# Side-chain preferences of a minibinder against a Prunus RING-type E3 ubiquitin transferase

The binder covers a largely helical surface of a RING-type E3 ubiquitin transferase from Prunus. Aromatic and aliphatic side chains run along a long helix of the target, flanked by charged residues, and the site extends onto a cysteine-bearing loop and a later helix. The binder is a 66-residue minibinder that lays two helices against this surface.

Target sequence: MKEEIKARALKKEWDLLIKDYNVCVAFLLVLSNSAEEAAVREPLDQAAVLLRPKPASKASVEALEKLVFDGEVDYQCVVCMEEIVRGDQVTCLPCSHVFHGNCVVKWLKLSHTCPVCRFKLPTE

Starting binder sequence: SRIAELLRERREMDRGISELIKESERAMELGEATLEDIEEFIKEVRKRIKELGRLNVELFNEIVNQ

Computed backbone of the complex, before any changes:
């Protein structure tokens, strides 16, 4: 009985780790596509162009909600990997994920998607 | 280039984490992992995911500074 409770807790913790890994992988896909565009001197094929990240529009970035973080402990900005603590000024995307303001603005210049869940903002 | 080096390190690290996850999940599915083994899998995978995140940040900074 105690071992079954512990096994369930470890399974939940494992599942959360896999979600964190998937966020890192999605982050890389955006970076890899942006890096290929920056380094490539040859035309991309049509399938690669469709997968290429696009920046969010200036208007959509400027319209993002800015607030003072008052959420849960151990919340981390995935763009810089630094903790967001209660009282920090943050930017909130429509998907409800939060980031340091300057971090997410830099990210949205590369990709119009939320770094955590890939929610899409308007593009130009 | 530095970006090319970081991309290669990122792919190698990602491959290593993916293989560790697959091996860990196989051991758990087959009943070959004790609870202590699973705790160790979690610890090692978490450590490597944090390292991957730092590499992502370094790559991001190189891209935005071009």
């Amino acid at each position: 009985m105690k071992e079954e409770i512990k096994a369930r807790a470890l399974k939940k913790e494992w599942d959360l780790l896999i979600k964190d890994y998937n966020v890192c992988v999605a982050f890389l896909l955006v970076l890899s596509n942006s890096a290929e565009e920056a380094a490539v001197r040859e035309p991309l094929d049509q399938a690669a162009v469709l997968l290429r990240p696009k920046p969010a529009s200036k208007a959509s970035v400027e319209a993002l909600e800015k607030l003072v973080f008052d959420g849960e402990v151990d919340y981390q900005c995935v763009v810089c990997m630094e903790e967001i603590v209660r009282g920090d000024q943050v930017t909130c995307l429509p998907c409800s994920h939060v980031f340091h303001g300057n971090c997410v603005v830099k990210w949205l210049k590369l990709s119009h998607t939320c770094p955590v869940c890939r929610f899409k903002l308007p593009t130009e | 280039s530095r970006i090319a080096e970081l991309l290669r390190e990122r792919r190698e690290m990602d491959r290593g984490i993916s293989e560790l996850i697959k091996e860990s999940e196989r051991a758990m599915e087959l009943g070959e992992a004790t609870l202590e083994d699973i705790e160790e899998f979690i610890k090692e995978v978490r450590k490597r995911i944090k390292e991957l995140g730092r590499l992502n940040v370094e790559l991001f900074n190189e891209i935005v500074n071009q």

Every structure described here, and every gain, loss or absence of effect, is a computational estimate rather than a measurement. Each variant carries mutations in the binder and is compared with the parent sequence, meaning the best design up to that point.

## 1. E39R/F60H

The predicted effect of E39R/F60H is a large reduction in binding. Both mutations lie in helix 2. Binder Glu39 forms a salt bridge with target Lys6, whereas arginine places like charges together. Binder Phe60 sits among target Phe27, Leu31, Val79, Lys106, Trp107 and Leu110; the smaller, more polar histidine hydrogen-bonds to the Lys106 backbone but keeps only Lys106 and Leu110 as neighbours. Charge repulsion and a poorly filled pocket could each contribute.

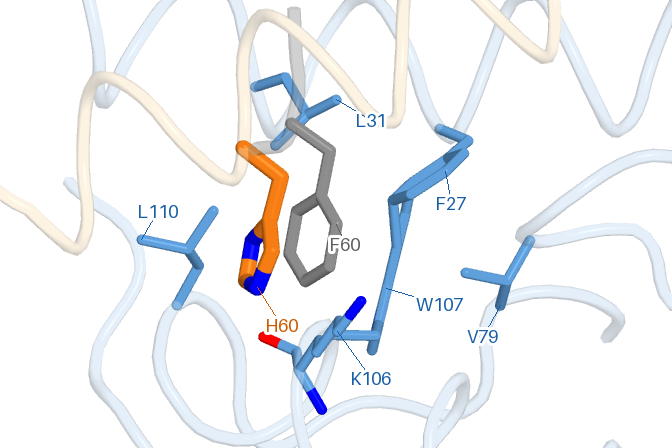
F60H near target Phe27, Leu31, Val79, Lys106, Trp107 and Leu110, with the old side chain in gray, the new one in orange and target residues in blue. Each close-up shows one of several predicted models, with close polar atoms joined by dashes; the text goes by what most predictions agree on, which may be fewer bonds.

## 2. V45I/G53A

The binder bearing V45I/G53A is predicted to hold the target about as well as the parent sequence. In helix 2, Ile45 adds target Leu17 to the Trp14 contact that valine makes, and Ala53 rests against target Met81, which glycine only grazes. These gains may be offset elsewhere, since binder Arg10 and Glu25 lose hydrogen bonds. The parent sequence is retained.

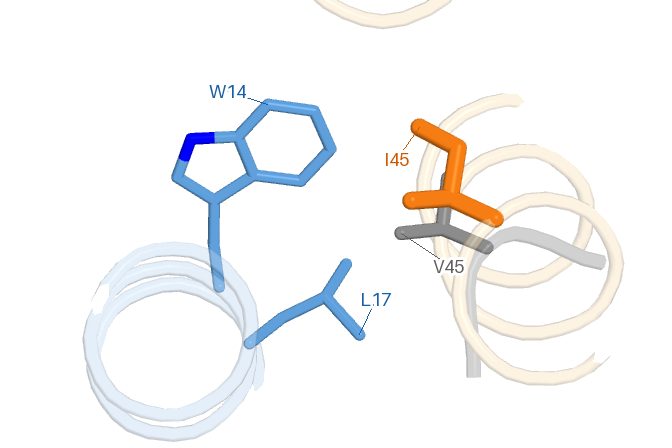
V45I beside target Trp14 and Leu17.

## 3. F60Y

Assessed in silico, F60Y appears to weaken binding. Tyrosine stays against target Leu31, Lys106 and Leu110 but loses Phe27, Val79 and Trp107, as histidine does. With no accompanying mutation, this result suggests that the hydrophobic pocket accommodates a plain phenyl ring better than one bearing a polar group.

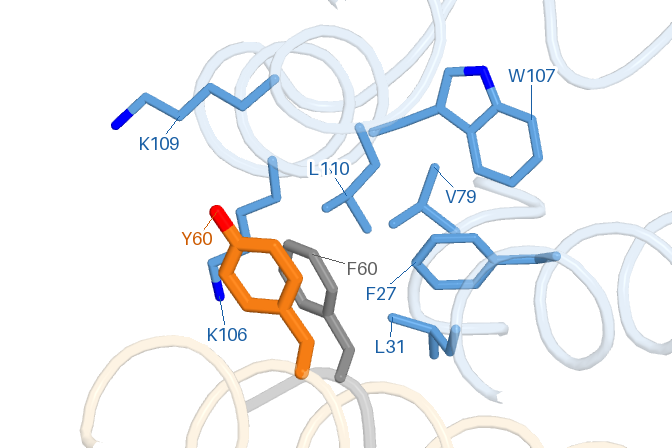
F60Y among target Phe27, Leu31, Val79, Lys106, Trp107 and Leu110.

## 4. S18A/V57A

The net prediction for S18A/V57A is greatly improved binding. Binder position 18, in helix 1, hardly reaches target Tyr21 with either side chain. In helix 2, Ala57 meets target Cys80 and Met81 just as valine does. Binder Ile42 gains target Trp14, while binder Ile63 and Val64 lose their packing against Leu110. The contacts do not explain so large a gain, although alanine generally favors helices and may fit more easily against the target loop. This variant becomes the parent sequence.

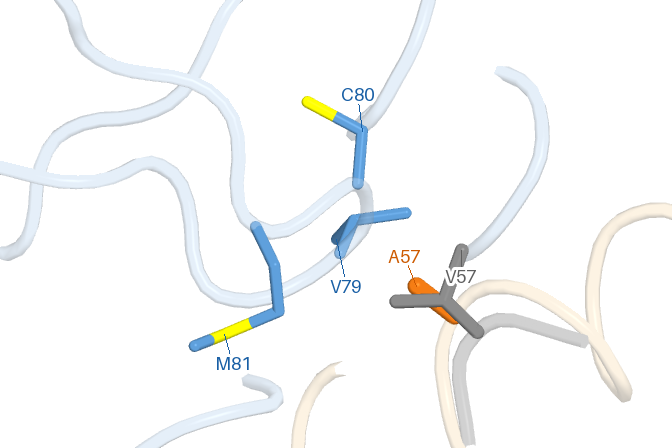
V57A against target Val79, Cys80 and Met81.

## 5. I49L

If I49L is made, the binder is expected to bind far worse. Either isomer at this helix 2 position touches target Leu17, Asp20 and Tyr21, and the only contact lost is between binder Leu52 and target Tyr21. That hardly accounts for the size of the effect; the β-branched shape of isoleucine may simply fit here more closely.

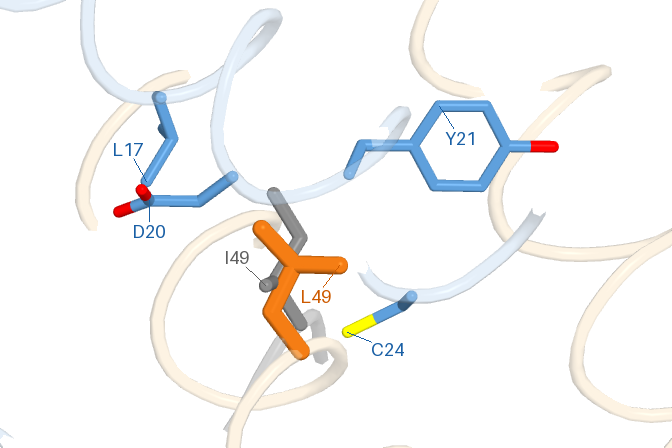
I49L beside target Leu17, Asp20, Tyr21 and Cys24.

## 6. E25M/A57V

Relative to the parent sequence, E25M/A57V greatly weakens the modelled association. Methionine at position 25, in helix 1, still lies against target Trp14 but cannot keep the hydrogen bond that glutamate accepts from it. Val57 again meets target Cys80 and Met81, while binder Phe60 loses target Phe27. The result is consistent with a preference for alanine at 57, but the missing hydrogen bond may share responsibility.

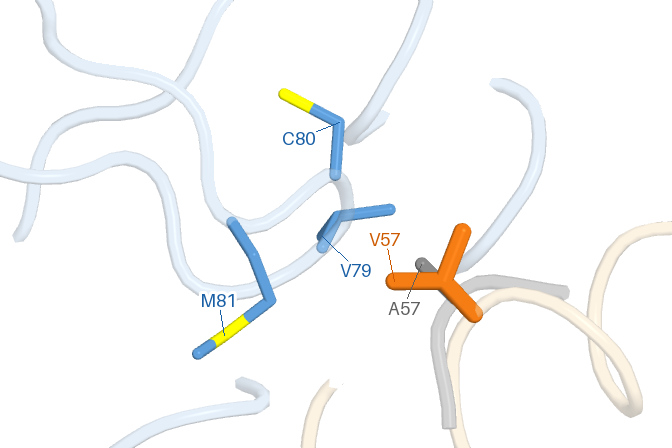
A57V against target Val79, Cys80 and Met81.

## 7. D14M/E25D

The computed effect of D14M/E25D is to reduce binding. In helix 1, Met14 gives up the side-chain hydrogen bond and packing of aspartate with target Tyr21, making a backbone hydrogen bond there and reaching target Val25. The shorter Asp25 still hydrogen-bonds to target Trp14 but no longer lies against it. Either change could loosen the hold of helix 1 on these aromatic residues.

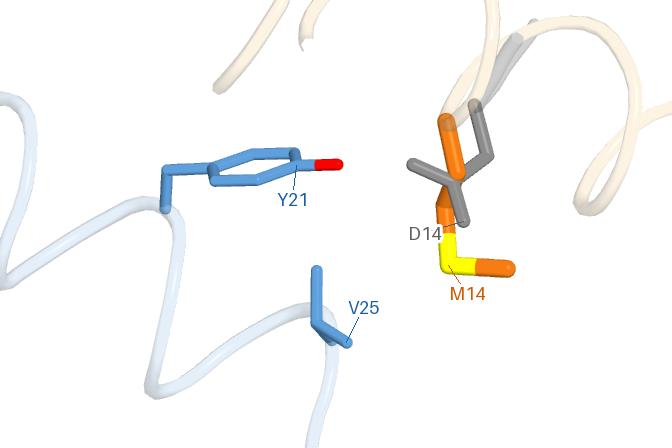
D14M near target Tyr21 and Val25.

## 8. M28V/L59M

A binder carrying M28V/L59M is expected to associate about as well as the parent sequence. Shortening binder Met28, in helix 1, removes its contact with target Trp14, while Met59 in helix 2 keeps target Leu31 and adds Leu28. Both positions may be permissive, or the changes may cancel. Neither mutation is carried forward.

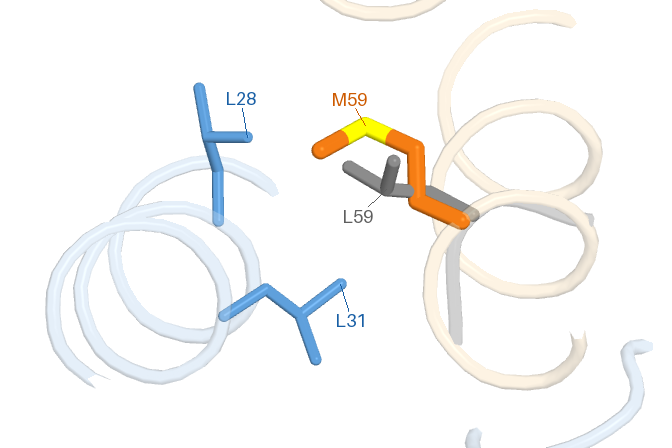
L59M beside target Leu28 and Leu31.

## 9. S24H

In the calculations, S24H looks neutral. Binder Ser24, in helix 1, touches target Trp14, whereas histidine finds no lasting partner on the target. Binder Phe41 now meets Trp14, and binder Ile42 loses target Leu17. The serine contact therefore seems dispensable, though the parent sequence stays unchanged.

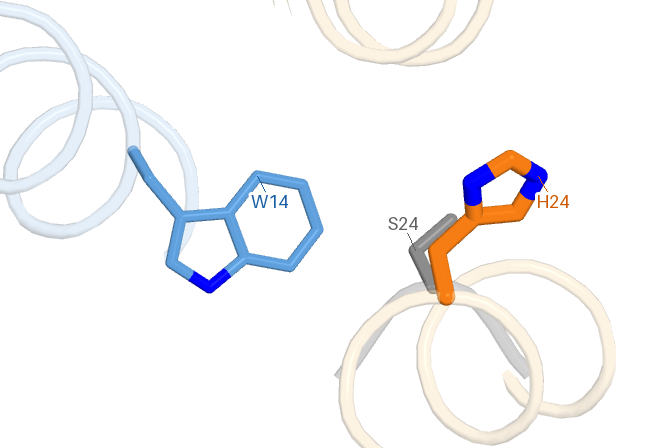
S24H near target Trp14.

## 10. E25D/R46Y

For E25D/R46Y, the overall prediction is poorer binding. Here Asp25 preserves both the hydrogen bond and the packing with target Trp14. Tyr46, in helix 2, remains against target Leu17 but forfeits the salt bridge between arginine and target Glu13, and a new hydrogen bond from binder Lys50 to target Gln76 evidently does not compensate. The lost charge pair is a plausible cause, but E25D occurs in another weakened variant and cannot be excluded.

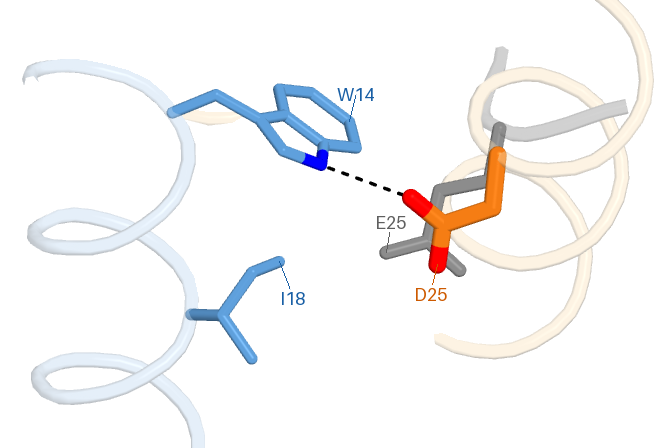
E25D beside target Trp14 and Ile18.

## 11. V64E

With V64E, the binder is predicted to bind less well. Val64, near the end of helix 2, only skims target Leu110, and glutamate instead lies against target Lys106 without forming a salt bridge. The contacts offer little explanation, although an unpaired charge beside the hydrophobic pocket could be costly.

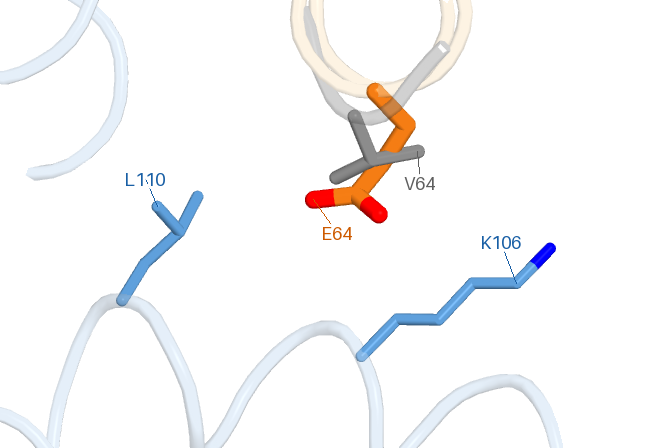
V64E near target Lys106 and Leu110.

## 12. F41M

Compared with the parent sequence, F41M leaves the computed association essentially unaltered. Both side chains at this helix 2 position make only glancing contact with target Trp14, and the loss of contact between binder Ala57 and target Met81 has no evident cost. An aromatic ring seems unnecessary at 41, but methionine offers no advantage and is not adopted.

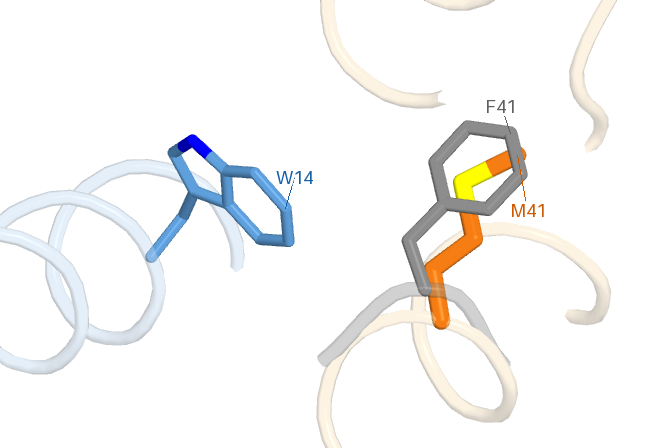
F41M near target Trp14.

## 13. L52F

What L52F does, in the model, is strengthen binding. Binder Leu52, in helix 2, contacts target Tyr21 and Cys24; phenylalanine leaves Tyr21 and spreads across Cys24, Val25 and Leu28. Binder Leu7 and Arg11 also engage target Ser32, the latter through a hydrogen bond, although binder Arg10 loses its bond to the Cys24 backbone. The broader ring probably covers this hydrophobic stretch more fully. L52F joins S18A/V57A in the parent sequence.

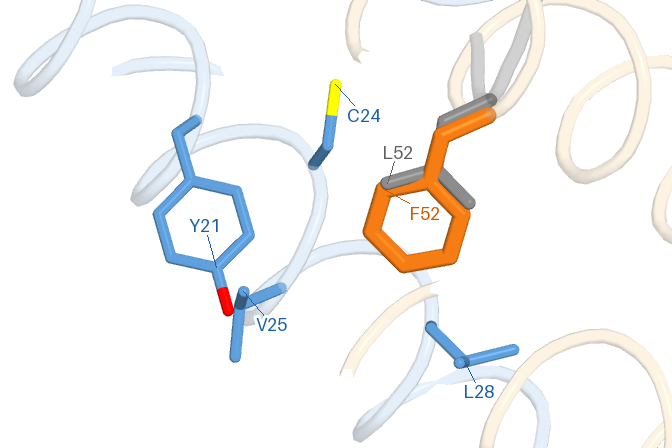
L52F against target Tyr21, Cys24, Val25 and Leu28.

## 14. I42V

The binder with I42V is predicted to grip the target about as well as the parent sequence. The shorter helix 2 side chain keeps target Glu13 and Leu17 but releases Leu10 and Trp14, and binder Leu35 also loses Leu10. Some packing in this region is apparently expendable. Isoleucine is retained.

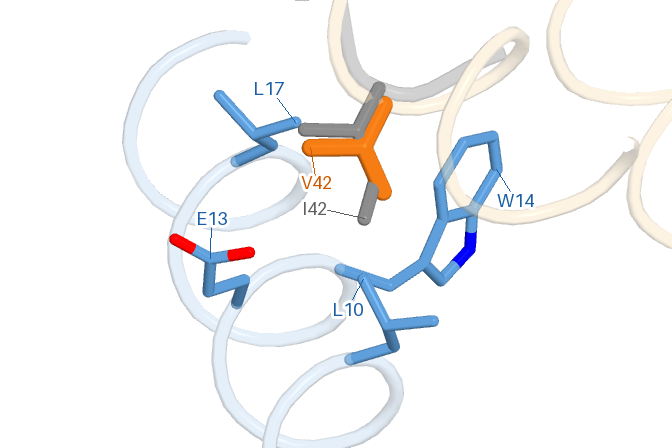
I42V among target Leu10, Glu13, Trp14 and Leu17.

## 15. A18S

Evaluated computationally, A18S appears to make little difference. The restored serine, like alanine, scarcely contacts target Tyr21. This reversion separates the two mutations of variant 4 and points to V57A as the main source of that gain, with the caveat that Phe52 is now present. Ala18 remains in the parent sequence.

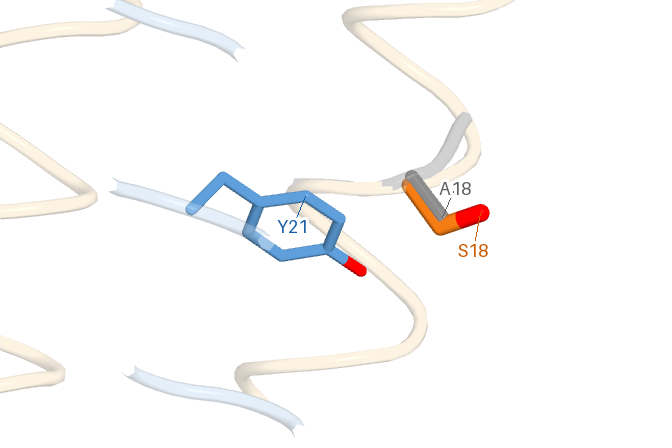
A18S near target Tyr21.

## 16. I21L

The predicted result of I21L is essentially unaffected binding. Leucine at this helix 1 position keeps the contacts of isoleucine with target Trp14, Ile18 and Tyr21, and binder Phe41 gains Trp14. Unlike position 49, this site seems to accept either branching pattern. The parent sequence is kept.

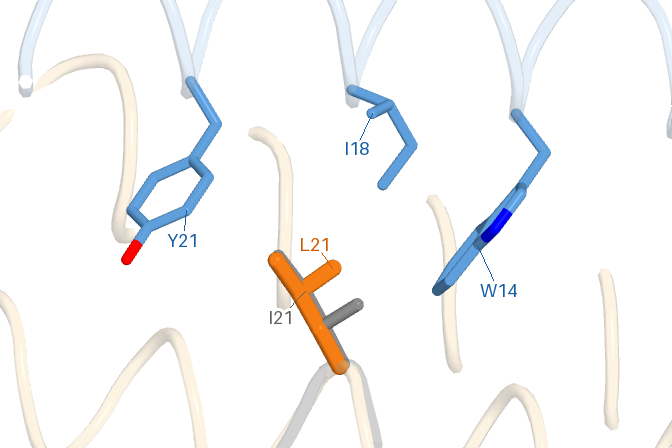
I21L against target Trp14, Ile18 and Tyr21.

## 17. D14W/S24K

If D14W/S24K is introduced, binding is expected to be far poorer. Tryptophan at binder position 14 spreads over target Tyr21, Cys24, Val25 and Leu28 but loses the hydrogen bonds of aspartate to Tyr21. Binder Ile17 also leaves Tyr21, and binder Leu7 and Arg11 release target Ser32. Lys24 has no stable target contact, a loss tolerated in S24H. Suspicion thus falls on the bulky tryptophan, which may displace helix 1, although neither mutation is tested alone.

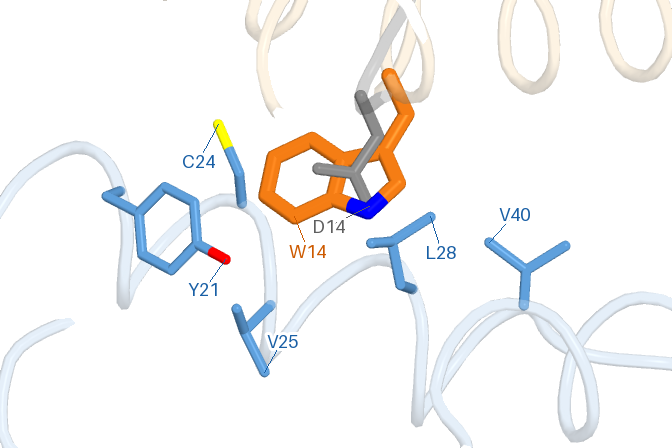
D14W near target Tyr21, Cys24, Val25 and Leu28.

## The resulting design and what the target favors

The best design carries S18A/L52F/V57A. It is predicted to bind far better than the starting sequence, and its interface is modelled with confidence.

Final binder sequence: SRIAELLRERREMDRGIAELIKESERAMELGEATLEDIEEFIKEVRKRIKEFGRLNAELFNEIVNQ

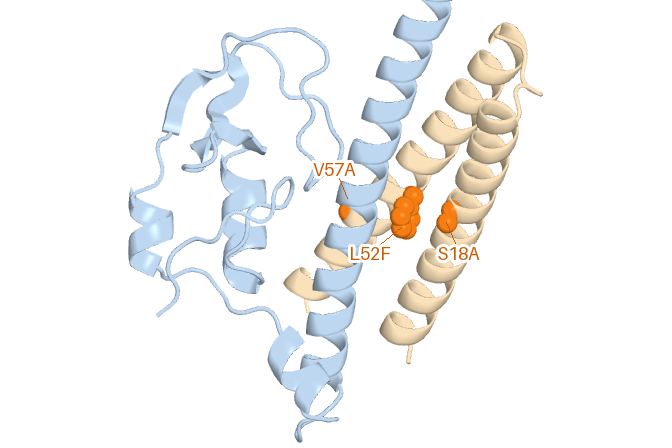
The whole final complex, with the target in pale blue, the binder in pale orange and the side chains that differ from the start as orange spheres.

The predictions favor a closely fitted hydrophobic face on helix 2. They support phenylalanine at binder position 60, in the pocket lined by target Phe27, Val79 and Trp107, and at 52, across target Cys24, Val25 and Leu28. Position 49 prefers isoleucine against target Leu17 and Tyr21, and position 57 appears best served by a small alanine beside target Cys80.

The predictions also favor keeping the polar partners: binder Asp14 with target Tyr21, Glu25 with target Trp14, Glu39 with target Lys6, and Arg46 with target Glu13. This evidence is less direct, because each is replaced only alongside another mutation. Binder positions 18, 21, 41 and 42 tolerate the modest substitutions tried, and 24 accepts histidine.

The changes to avoid, on these calculations, are a polar ring at 60, leucine at 49 and glutamate at 64, and probably also valine at 57, a positive charge facing target Lys6 and a large hydrophobic side chain at 14.